Target: ESAT-6-like protein, from Eubacteriales.

Target sequence: MAQGKIIVETAQLDAASAKVGELAGTYKGEYEKLYKLVEELQASWAGADNTAYTTQIEGFRDDFEKMYTLMTDYSDFLKTTAKRYRDTQDERKTAAAKLRTNA

Starting nanobody: QVQLVESGGGSVQAGGSLRLSCAASGSTSSIRYLGWFRQAPGKEREGVAALYTKGGTTYYADSVKGRFTVSLDNAKNTVYLQMNSLKPEDTALYYCAAQVKKAIGALRPEAYDYWGQGTQVTVSA

Co-folded model of the target and the binder:
């Protein structure tokens, strides 16, 4: 029975974590700019159409914030997972070294 | 269904500091913004500082930027206003306000649903 070896590259998990974190930061920066612009529009815009429009846009802010939180949670998960794999690999290496008599 | 109670007001000399507190109770999980407003005699109520509770973004009036800091303690449902380098022009009745509705204008009184009773800040020359 041939069993394929799955090699987990903890560096790939760390890189993905860093990339997702970077994207999360960019994402948050962009929607914060959007909401600053919307506040400026509100200040110079009047009428029922403006009010309905700005109410809908403000309603989405909570959703943008939830997505940011999910991205940062996922980034942290990837980082923690990489650490768990590294710690397990180190424990196995240490155990193997202790069993050697002449390594 | 939100109650707000301010404290920490008082008298200080120009250049001094005060920290205002506002304890929120009731349906506090529904609060989207917490804001500080002030009203001097004969003037309109104006926004001073505010915080978006879901993401922590802060807003400041130009007249207080660099001197005032708004912060939130979620565990205590308490918003603070740290006021440094106080000037006589900062003398006013300070109000805490909460937005539950979805409205734009973090420093606009019209965007807020619930209001505290106010705490007096007096800054002498």
């Amino acid at each position: 029975m041939a069993q394929g070896k799955i090699i987990v590259e903890t560096a790939q998990l760390d890189a993905a974590s860093a990339k997702v974190g970077e994207l999360a930061g960019t994402y948050k920066g962009e929607y914060e700019k959007l909401y600053k612009l919307v506040e400026e529009l509100q200040a110079s815009w009047a009428g029922a159409d403006n009010t309905a429009y700005t109410t809908q846009i403000e309603g989405f802010r909570d959703d943008f914030e939830k997505m940011y939180t999910l991205m940062t949670d996922y980034s942290d998960f990837l980082k923690t997972t990489a650490k768990r794999y590294r710690d397990t690999q180190d424990e196995r290496k240490t155990a193997a070294a202790k069993l050697r008599t002449n390594a | 269904q939100v109650q707000l109670v301010e404290s920490g007001g008082g008298s200080v000399q120009a250049g001094g500091s005060l920290r205002l507190s506002c304890a929120a109770s009731g349906s506090t999980s529904s609060i989207r913004y917490l804001g500080w407003f002030r009203q001097a005699p004969g003037k309109e109520r104006e926004g001073v500082a505010a915080l978006y509770t879901k993401g922590g973004t802060t807003y400041y009036a130009d007249s207080v930027k660099g001197r005032f800091t708004v912060s939130l303690d979620n565990a205590k449902n308490t918003v603070y206003l740290q006021m440094n380098s106080l000037k006589p022009e900062d003398t006013a009745l300070y109000y805490c306000a909460a937005q539950v509705k979805k409205a734009i204008g973090a420093l606009r009184p019209e965007a807020y649903d619930y209001w505290g009773q106010g705490t007096q800040v007096t800054v002498s020359a």

Every structure and every change in binding noted here is computed by a model; none of it has been observed in an experiment.

Tagged arginine 108 to serine; the binder is now predicted to bind the target about as before. Residues are counted straight along each chain shown, and 108 falls in CDR3, the third binding loop. The incumbent has no reliably modelled placement on the target, so what Arg108 does there is unknown. Ser108 makes no lasting contact. The contacts cannot say more, and the incumbent stays.

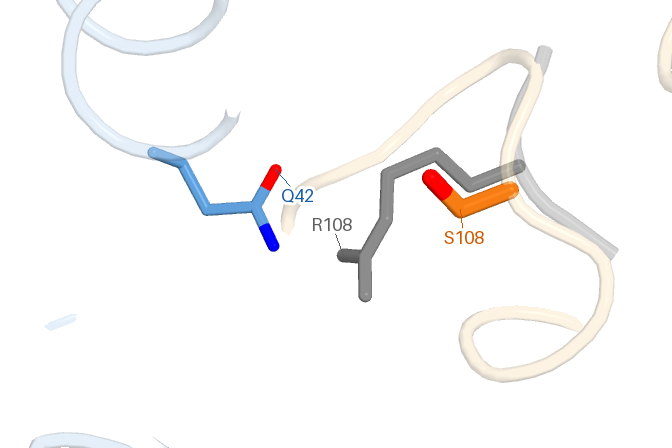
Close-up of arginine 108 to serine near target Gln42, with the old side chain gray, the new one orange and the target blue. Each close-up shows one of several predicted models, with close polar atoms joined by dashes; some don't hold up in repeat predictions, and the text doesn't count them.

Entry for arginine 32 to lysine with arginine 108 to lysine; relative to the incumbent, predicted binding deteriorates. The first swap is in CDR1, the second in CDR3. Both keep a positive charge, so a simple loss of charge is not the reason. Neither design is placed reliably enough to compare contacts, and the two swaps cannot be separated. The incumbent stays.

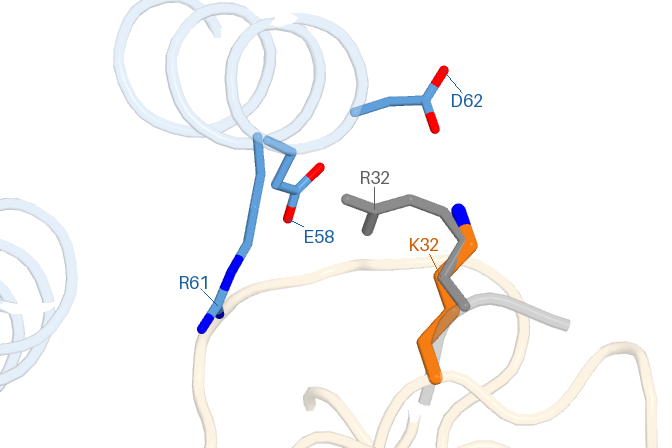
Close-up of arginine 32 to lysine, with target Glu58, Arg61 and Asp62 drawn.

In the presence of threonine 57 to alanine (CDR2), alanine 103 to aspartate and alanine 106 to tyrosine (both CDR3), predicted binding to the target appears greatly enhanced. The interface can now be read. Asp103 hydrogen-bonds to the target's Thr54. Tyr106 lies against the target's Glu39 and Glu58, hydrogen-bonds to Glu58 through its side chain, and reaches Glu39 through its backbone. Ala57 only grazes the target's Arg61. Probably the two CDR3 swaps help by bringing polar and aromatic groups where alanine has neither, but the three are not tested apart. This mutant becomes the incumbent.

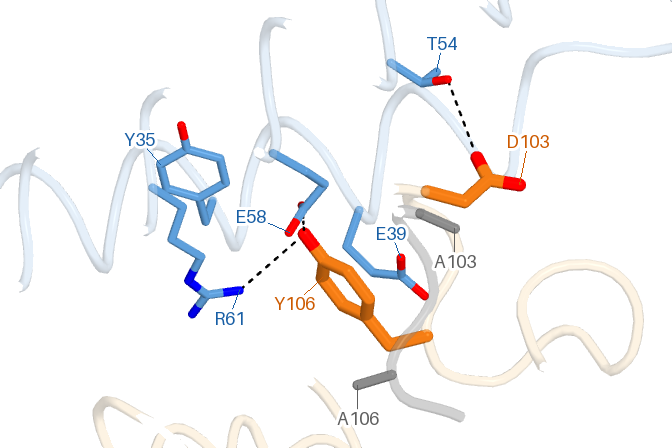
Close-up of alanine 106 to tyrosine and alanine 103 to aspartate, with target Tyr35, Glu39, Thr54, Glu58 and Arg61 drawn.

In the mutant with arginine 32 to asparagine, glycine 55 to lysine and aspartate 103 to leucine, the predicted bond with the target is far weaker than in the incumbent. In the incumbent, Arg32 forms salt bridges with the target's Glu58 and Asp62, Gly55 offers a backbone hydrogen bond to the target's Lys28, and Asp103 bonds to Thr54. The mutant has no dependable placement. Asparagine carries no charge to answer the two acids, a likely part of the loss, though the swaps come together. The incumbent stays.

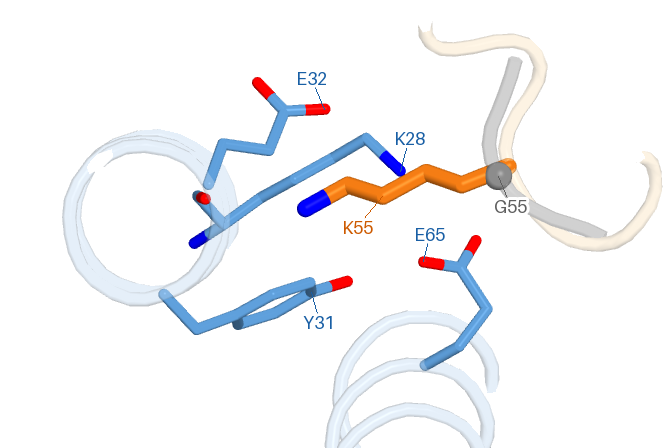
Close-up of glycine 55 to lysine, laid onto the earlier design's pose, with target Lys28, Tyr31, Glu32 and Glu65 drawn.

Of the two, the incumbent and the mutant with tyrosine 52 to phenylalanine, the better predicted binder of the target is the mutant. In CDR2, Tyr52 rests on the target's Arg61 and hydrogen-bonds to Asp62. Phe52 gives up that bond, keeps Arg61 and adds contact with the target's Glu65. Nearby, Lys102 gains a salt bridge with Asp62. Perhaps the ring matters more here than the hydroxyl. Phenylalanine is carried forward.

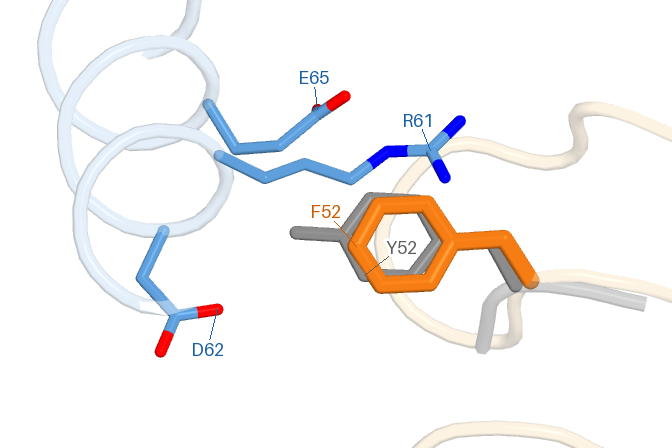
Close-up of tyrosine 52 to phenylalanine, with target Arg61, Asp62 and Glu65 drawn.

Aspartate 103 to leucine is predicted to weaken binding to the target greatly. This is one of the earlier trio, now alone. In the incumbent, Asp103 touches the target's Thr54 and Glu58 only lightly; with Leu103, the pose is no longer reliable. Leucine cannot offer the polar group that aspartate holds near Thr54, which may matter, but such light contacts do not fully explain so large a loss. The incumbent stays.

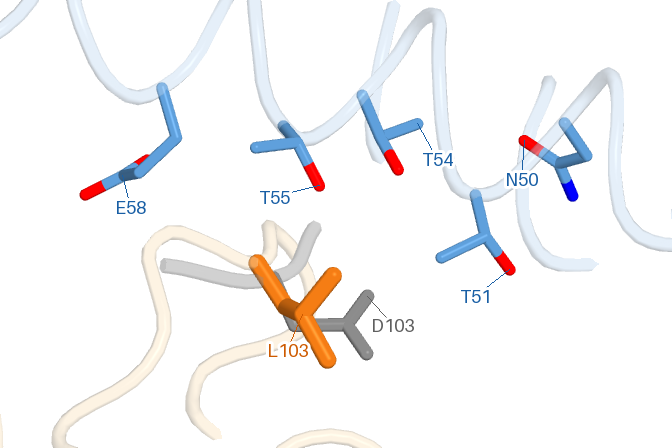
Close-up of aspartate 103 to leucine, with target Asn50, Thr51, Thr54, Thr55 and Glu58 drawn.

Tagged threonine 58 to lysine, lysine 102 to tyrosine and aspartate 103 to glycine; the binder is now predicted to bind the target far less readily. In the incumbent, the backbone of Thr58 bonds to the target's Lys36, while Lys102 lies on the target's Thr55 and Glu58 and forms a salt bridge with Asp62. None of this can be traced in the mutant. Tyrosine at 102 lacks the positive charge that meets Asp62, a plausible contributor among three. The incumbent stays.

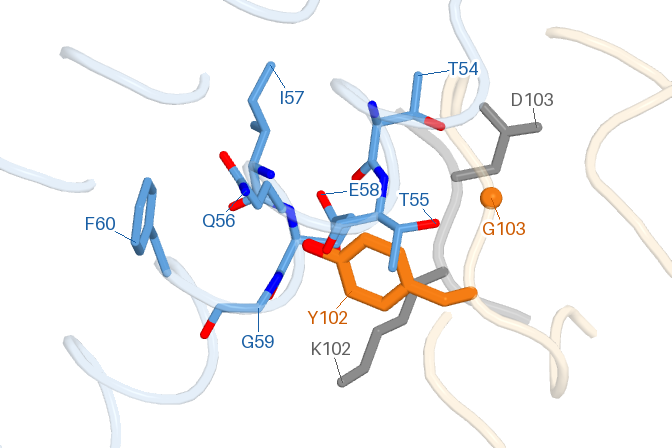
Close-up of lysine 102 to tyrosine and aspartate 103 to glycine, laid onto the earlier design's pose, with target residues from Thr54 to Phe60 drawn.

Entry for alanine 111 to glutamine; relative to the incumbent, predicted binding deteriorates badly. Ala111 sits late in CDR3 and has no lasting contact with the target, so no lost partner accounts for the result. Glutamine is larger and polar, and might disturb the loop, but the mutant has no trustworthy pose in which to check. The incumbent stays.

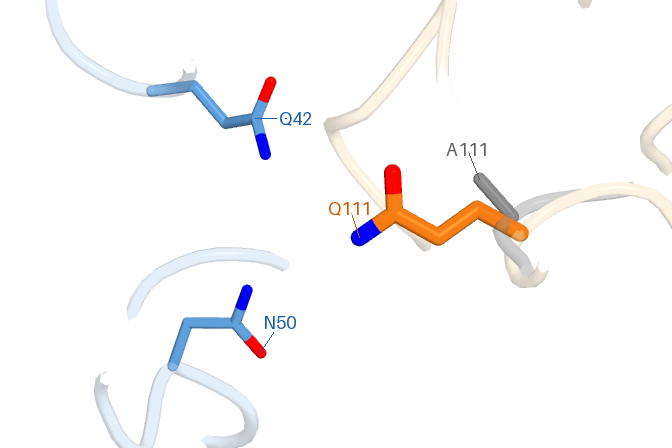
Close-up of alanine 111 to glutamine, laid onto the earlier design's pose, with target Gln42 and Asn50 drawn.

In the presence of threonine 53 to valine (CDR2) and glutamine 99 to lysine (CDR3), predicted binding to the target appears enhanced. Neither residue has a lasting contact with the target, before or after. Changes show up elsewhere: Lys54 now lies along the target's Glu65, Ala57 meets Glu32, and Arg32 rests on Glu58 while losing its hydrogen bond to that residue's backbone. These shifts accompany the gain without proving its cause, and the pair is not separated. Both swaps are carried forward.

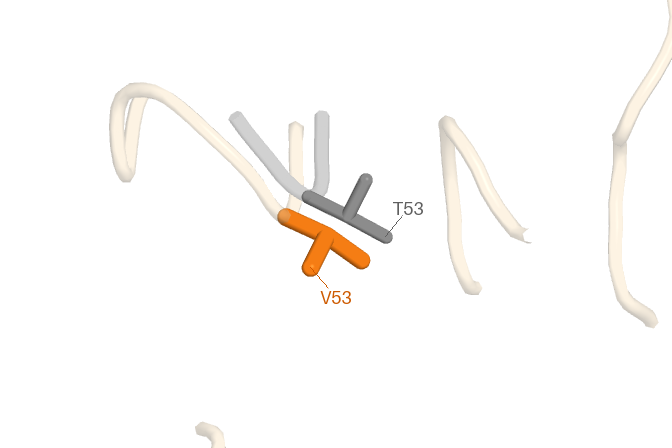
Close-up of threonine 53 to valine, with no target residue close enough to be drawn.

In the mutant with tyrosine 33 to serine, glycine 105 to serine and leucine 107 to valine, the predicted bond with the target is far weaker than in the incumbent. Tyr33, in CDR1, covers the target's Glu58 and hydrogen-bonds to both Glu58 and Arg61. In CDR3, Gly105 brushes Glu39 and Gln42, and the backbone of Leu107 bonds to Glu39. The mutant's pose is unreliable. Serine has no ring to cover Glu58, which probably hurts, but the trio hides each share. The incumbent stays.

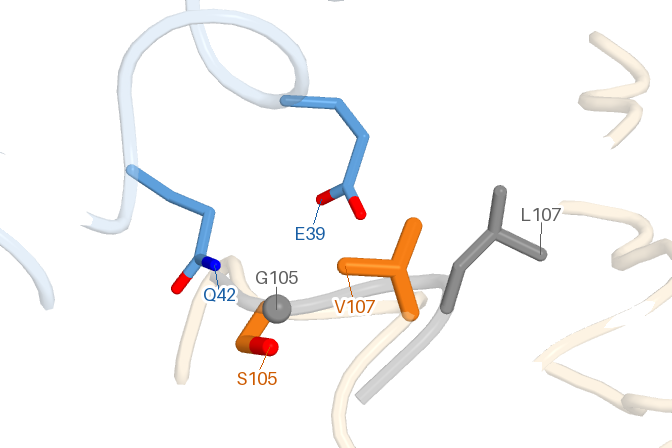
Close-up of leucine 107 to valine and glycine 105 to serine, laid onto the earlier design's pose, with target Glu39 and Gln42 drawn.

Of the two, the incumbent and the mutant with tyrosine 106 to alanine, the better predicted binder of the target is the incumbent. Ala106 keeps the backbone bond to the target's Glu39 but loses the side chain's contacts with Glu39 and Glu58. Ile104 shifts toward the target's Tyr35, Glu39 and Glu58, and leaves Trp45. Alanine is likely too small to replace tyrosine's ring and hydroxyl, though the pose survives. Tyrosine stays.

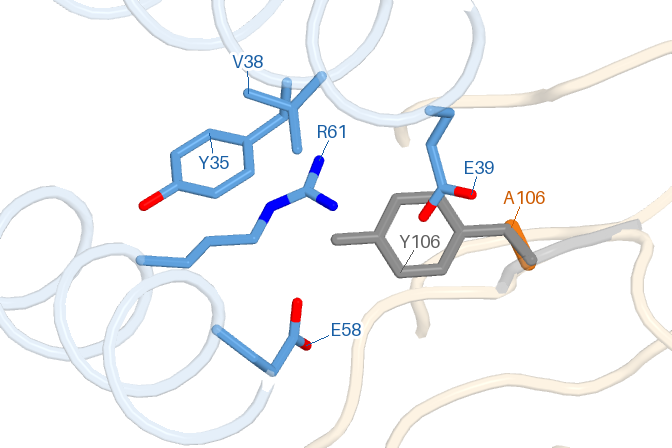
Close-up of tyrosine 106 to alanine, with target Tyr35, Val38, Glu39, Glu58 and Arg61 drawn.

Tyrosine 106 to tryptophan, joined by proline 109 to alanine, is predicted to weaken binding to the target greatly. Trp106 actually touches more of the target: Tyr35, Val38, Glu39 and Gln42, with a hydrogen bond still reaching Glu58. Meanwhile Arg32 no longer rests on Glu58, Ala57 leaves Glu32, and Asp103 loses its hydrogen bond to Thr54. The bulkier ring may cost more around it than it gains, but residue 109, which has no lasting contact in either design, could also contribute. The incumbent stays.

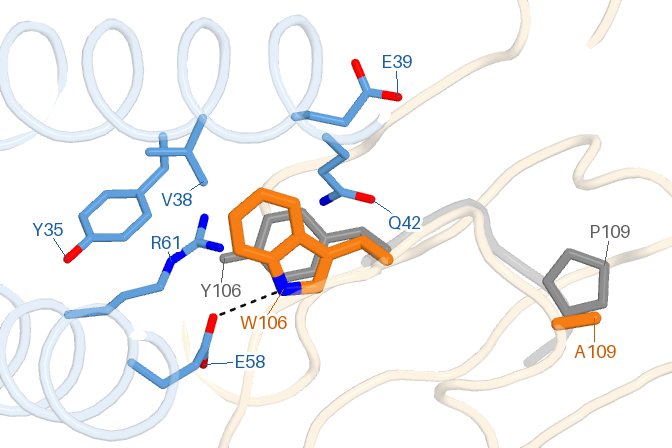
Close-up of tyrosine 106 to tryptophan and proline 109 to alanine, with target Tyr35, Val38, Glu39, Gln42, Glu58 and Arg61 drawn.

Tagged phenylalanine 52 to histidine, tyrosine 106 to aspartate and leucine 107 to alanine; the binder is now predicted to bind the target far less readily. The incumbent's Phe52 covers the target's Arg61 and Glu65, Tyr106 sits between Glu39 and Glu58, and Leu107 bonds to Glu39 through its backbone. No sound pose remains. Aspartate at 106 would bring a negative charge toward two glutamates, a probable penalty, but the other swaps may share the blame. The incumbent stays.

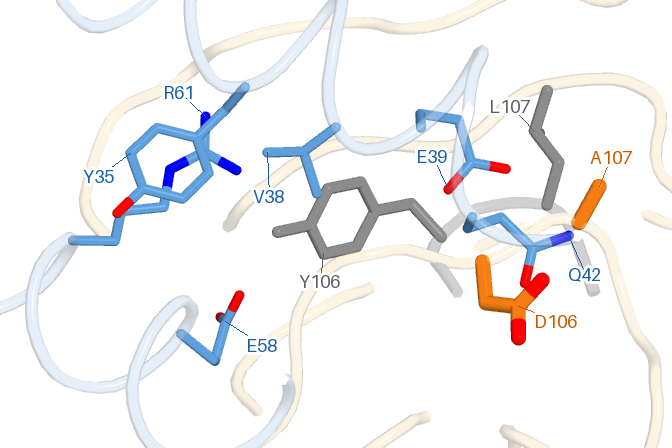
Close-up of tyrosine 106 to aspartate and leucine 107 to alanine, laid onto the earlier design's pose, with target Tyr35, Val38, Glu39, Gln42, Glu58 and Arg61 drawn.

Entry for arginine 32 to histidine with lysine 102 to leucine; relative to the incumbent, predicted binding deteriorates badly. Arg32 forms salt bridges with the target's Glu58 and Asp62, and Lys102 forms another with Asp62 while lying on Glu58. Leucine has no charge and histidine is often neutral, so the acids probably lose their partners. The mutant's pose is too uncertain to confirm this or to divide the loss. The incumbent stays.

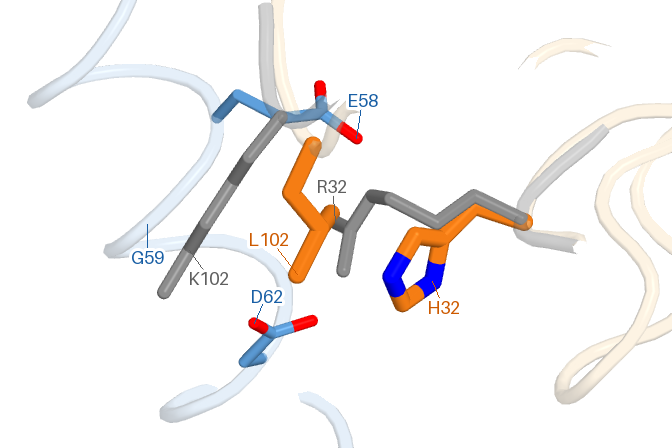
Close-up of lysine 102 to leucine and arginine 32 to histidine, laid onto the earlier design's pose, with target Glu58, Gly59 and Asp62 drawn.

In the presence of phenylalanine 52 to tyrosine, predicted binding to the target appears diminished. This reverses an earlier swap in a background that has since changed. Tyr52 lies on the target's Arg61 and Glu65, just as Phe52 does, so the listed contacts do not explain the drop. The added hydroxyl may simply be unwelcome here, in keeping with the earlier result. Phenylalanine stays.

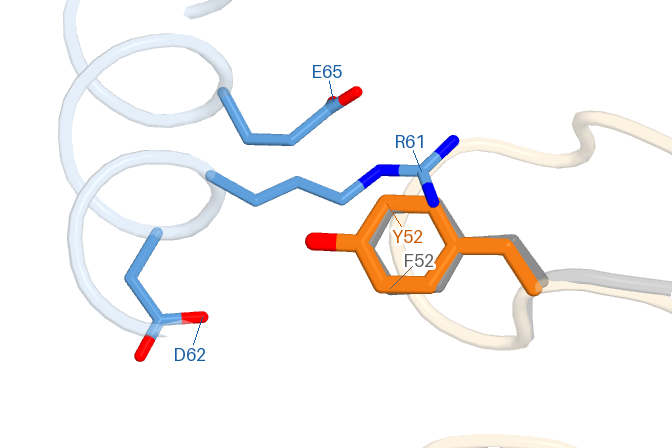
Close-up of phenylalanine 52 to tyrosine, with target Arg61, Asp62 and Glu65 drawn.

In the mutant with lysine 54 to asparagine, the predicted bond with the target is far weaker than in the incumbent. Lys54, in CDR2, stretches along the target's Glu65. Asparagine is shorter and uncharged, so it probably cannot serve that acid as well. The model finds no firm placement for the mutant. The incumbent stays.

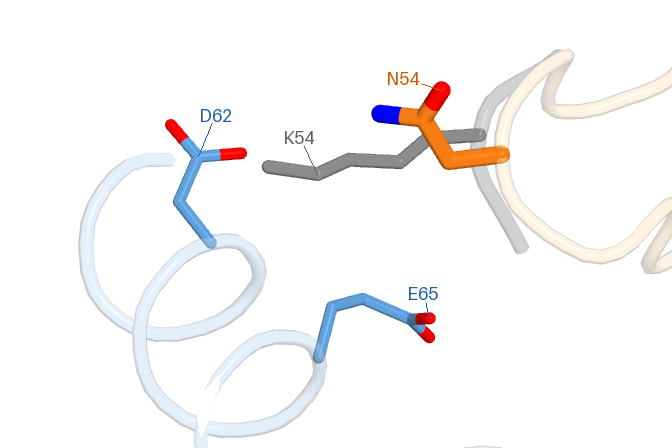
Close-up of lysine 54 to asparagine, laid onto the earlier design's pose, with target Asp62 and Glu65 drawn.

Of the two, the incumbent and the mutant with phenylalanine 52 to glutamine and tyrosine 59 to tryptophan, the better predicted binder of the target is the incumbent, by a wide margin. Phe52 covers Arg61 and Glu65 of the target; Tyr59, also in CDR2, lies on Lys36 and Glu39 and hydrogen-bonds to Arg61. The mutant's contacts cannot be read. Glutamine removes the aromatic ring at 52, a likely cost, but tryptophan's part remains unknown. The incumbent stays.

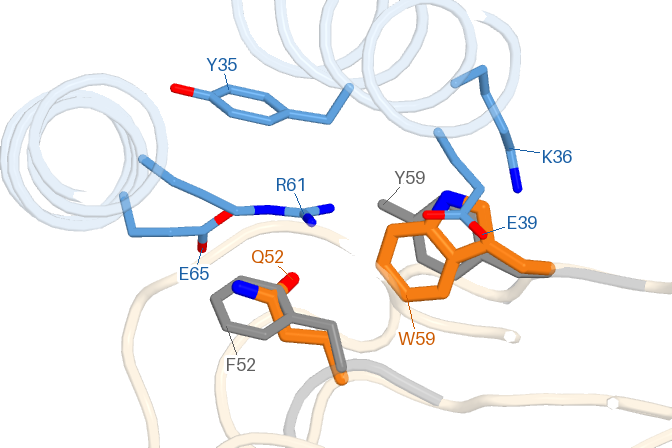
Close-up of tyrosine 59 to tryptophan and phenylalanine 52 to glutamine, laid onto the earlier design's pose, with target Tyr35, Lys36, Glu39, Arg61 and Glu65 drawn.

Tyrosine 106 to arginine is predicted to weaken binding to the target greatly. Arginine's positive charge might seem suited to the target's Glu39 and Glu58, which Tyr106 touches. Yet the mutant has no dependable pose. Charge alone apparently does not replace the aromatic ring here. Tyrosine stays.

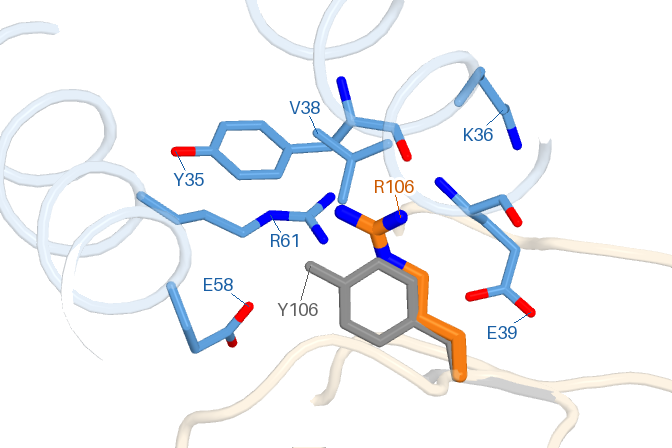
Close-up of tyrosine 106 to arginine, laid onto the earlier design's pose, with target Tyr35, Lys36, Val38, Glu39, Glu58 and Arg61 drawn.

Tagged tyrosine 59 to glutamate; the binder is now predicted to bind the target far less readily. Tyr59 lies on the target's Lys36 and Glu39 and hydrogen-bonds to Arg61. Glutamate could attract the two basic residues, but it loses the ring and brings a negative charge near Glu39, which may outweigh that. With no reliable pose, this remains a guess. The incumbent stays.

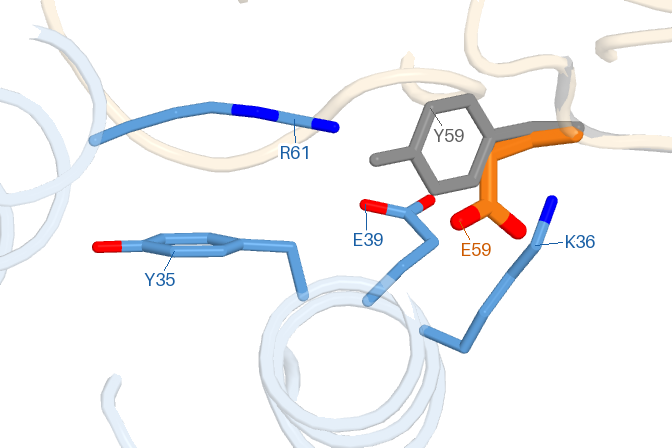
Close-up of tyrosine 59 to glutamate, laid onto the earlier design's pose, with target Tyr35, Lys36, Glu39 and Arg61 drawn.

The best design overall is the mutant carrying valine 53 and lysine 99, on top of phenylalanine 52, alanine 57, aspartate 103 and tyrosine 106. It is predicted to bind far better than the starting nanobody, with moderate confidence in its modelled interface.

Final nanobody: QVQLVESGGGSVQAGGSLRLSCAASGSTSSIRYLGWFRQAPGKEREGVAALFVKGGATYYADSVKGRFTVSLDNAKNTVYLQMNSLKPEDTALYYCAAKVKKDIGYLRPEAYDYWGQGTQVTVSA

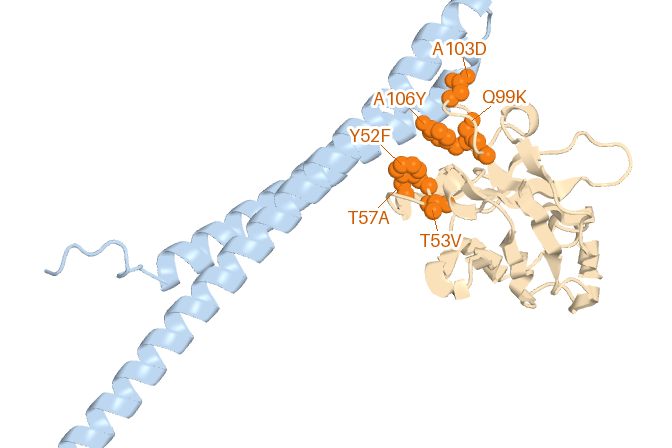
The whole final complex, target pale blue and binder pale orange, with side chains that differ from the start as orange spheres.

The predictions favor a binder that answers this helical, charge-rich surface with basic and aromatic side chains. Positive charge is wanted at 32 and 102, facing the target's Glu58 and Asp62, and at 54, beside Glu65. Only the loss at 54 is seen in isolation; those at 32 and 102 always come with other swaps. Position 52 favors phenylalanine, with tyrosine weaker in both direct comparisons. Position 106 favors tyrosine: alanine costs something, arginine much more, and tryptophan fares badly alongside a second swap. Tyrosine also suits 59, where glutamate alone is costly, and probably 33. Aspartate at 103, near Thr54, is worth keeping, since leucine alone undoes much of the predicted binding. In the middle of CDR3, Ile104 fills a largely greasy patch formed by the target's Val38, Trp45 and Ile57, but it is never varied. The things to avoid are uncharged replacements for the lysine at 54, acidic or basic replacements for the central tyrosines, and a larger side chain at 111, even though that residue touches nothing on the target.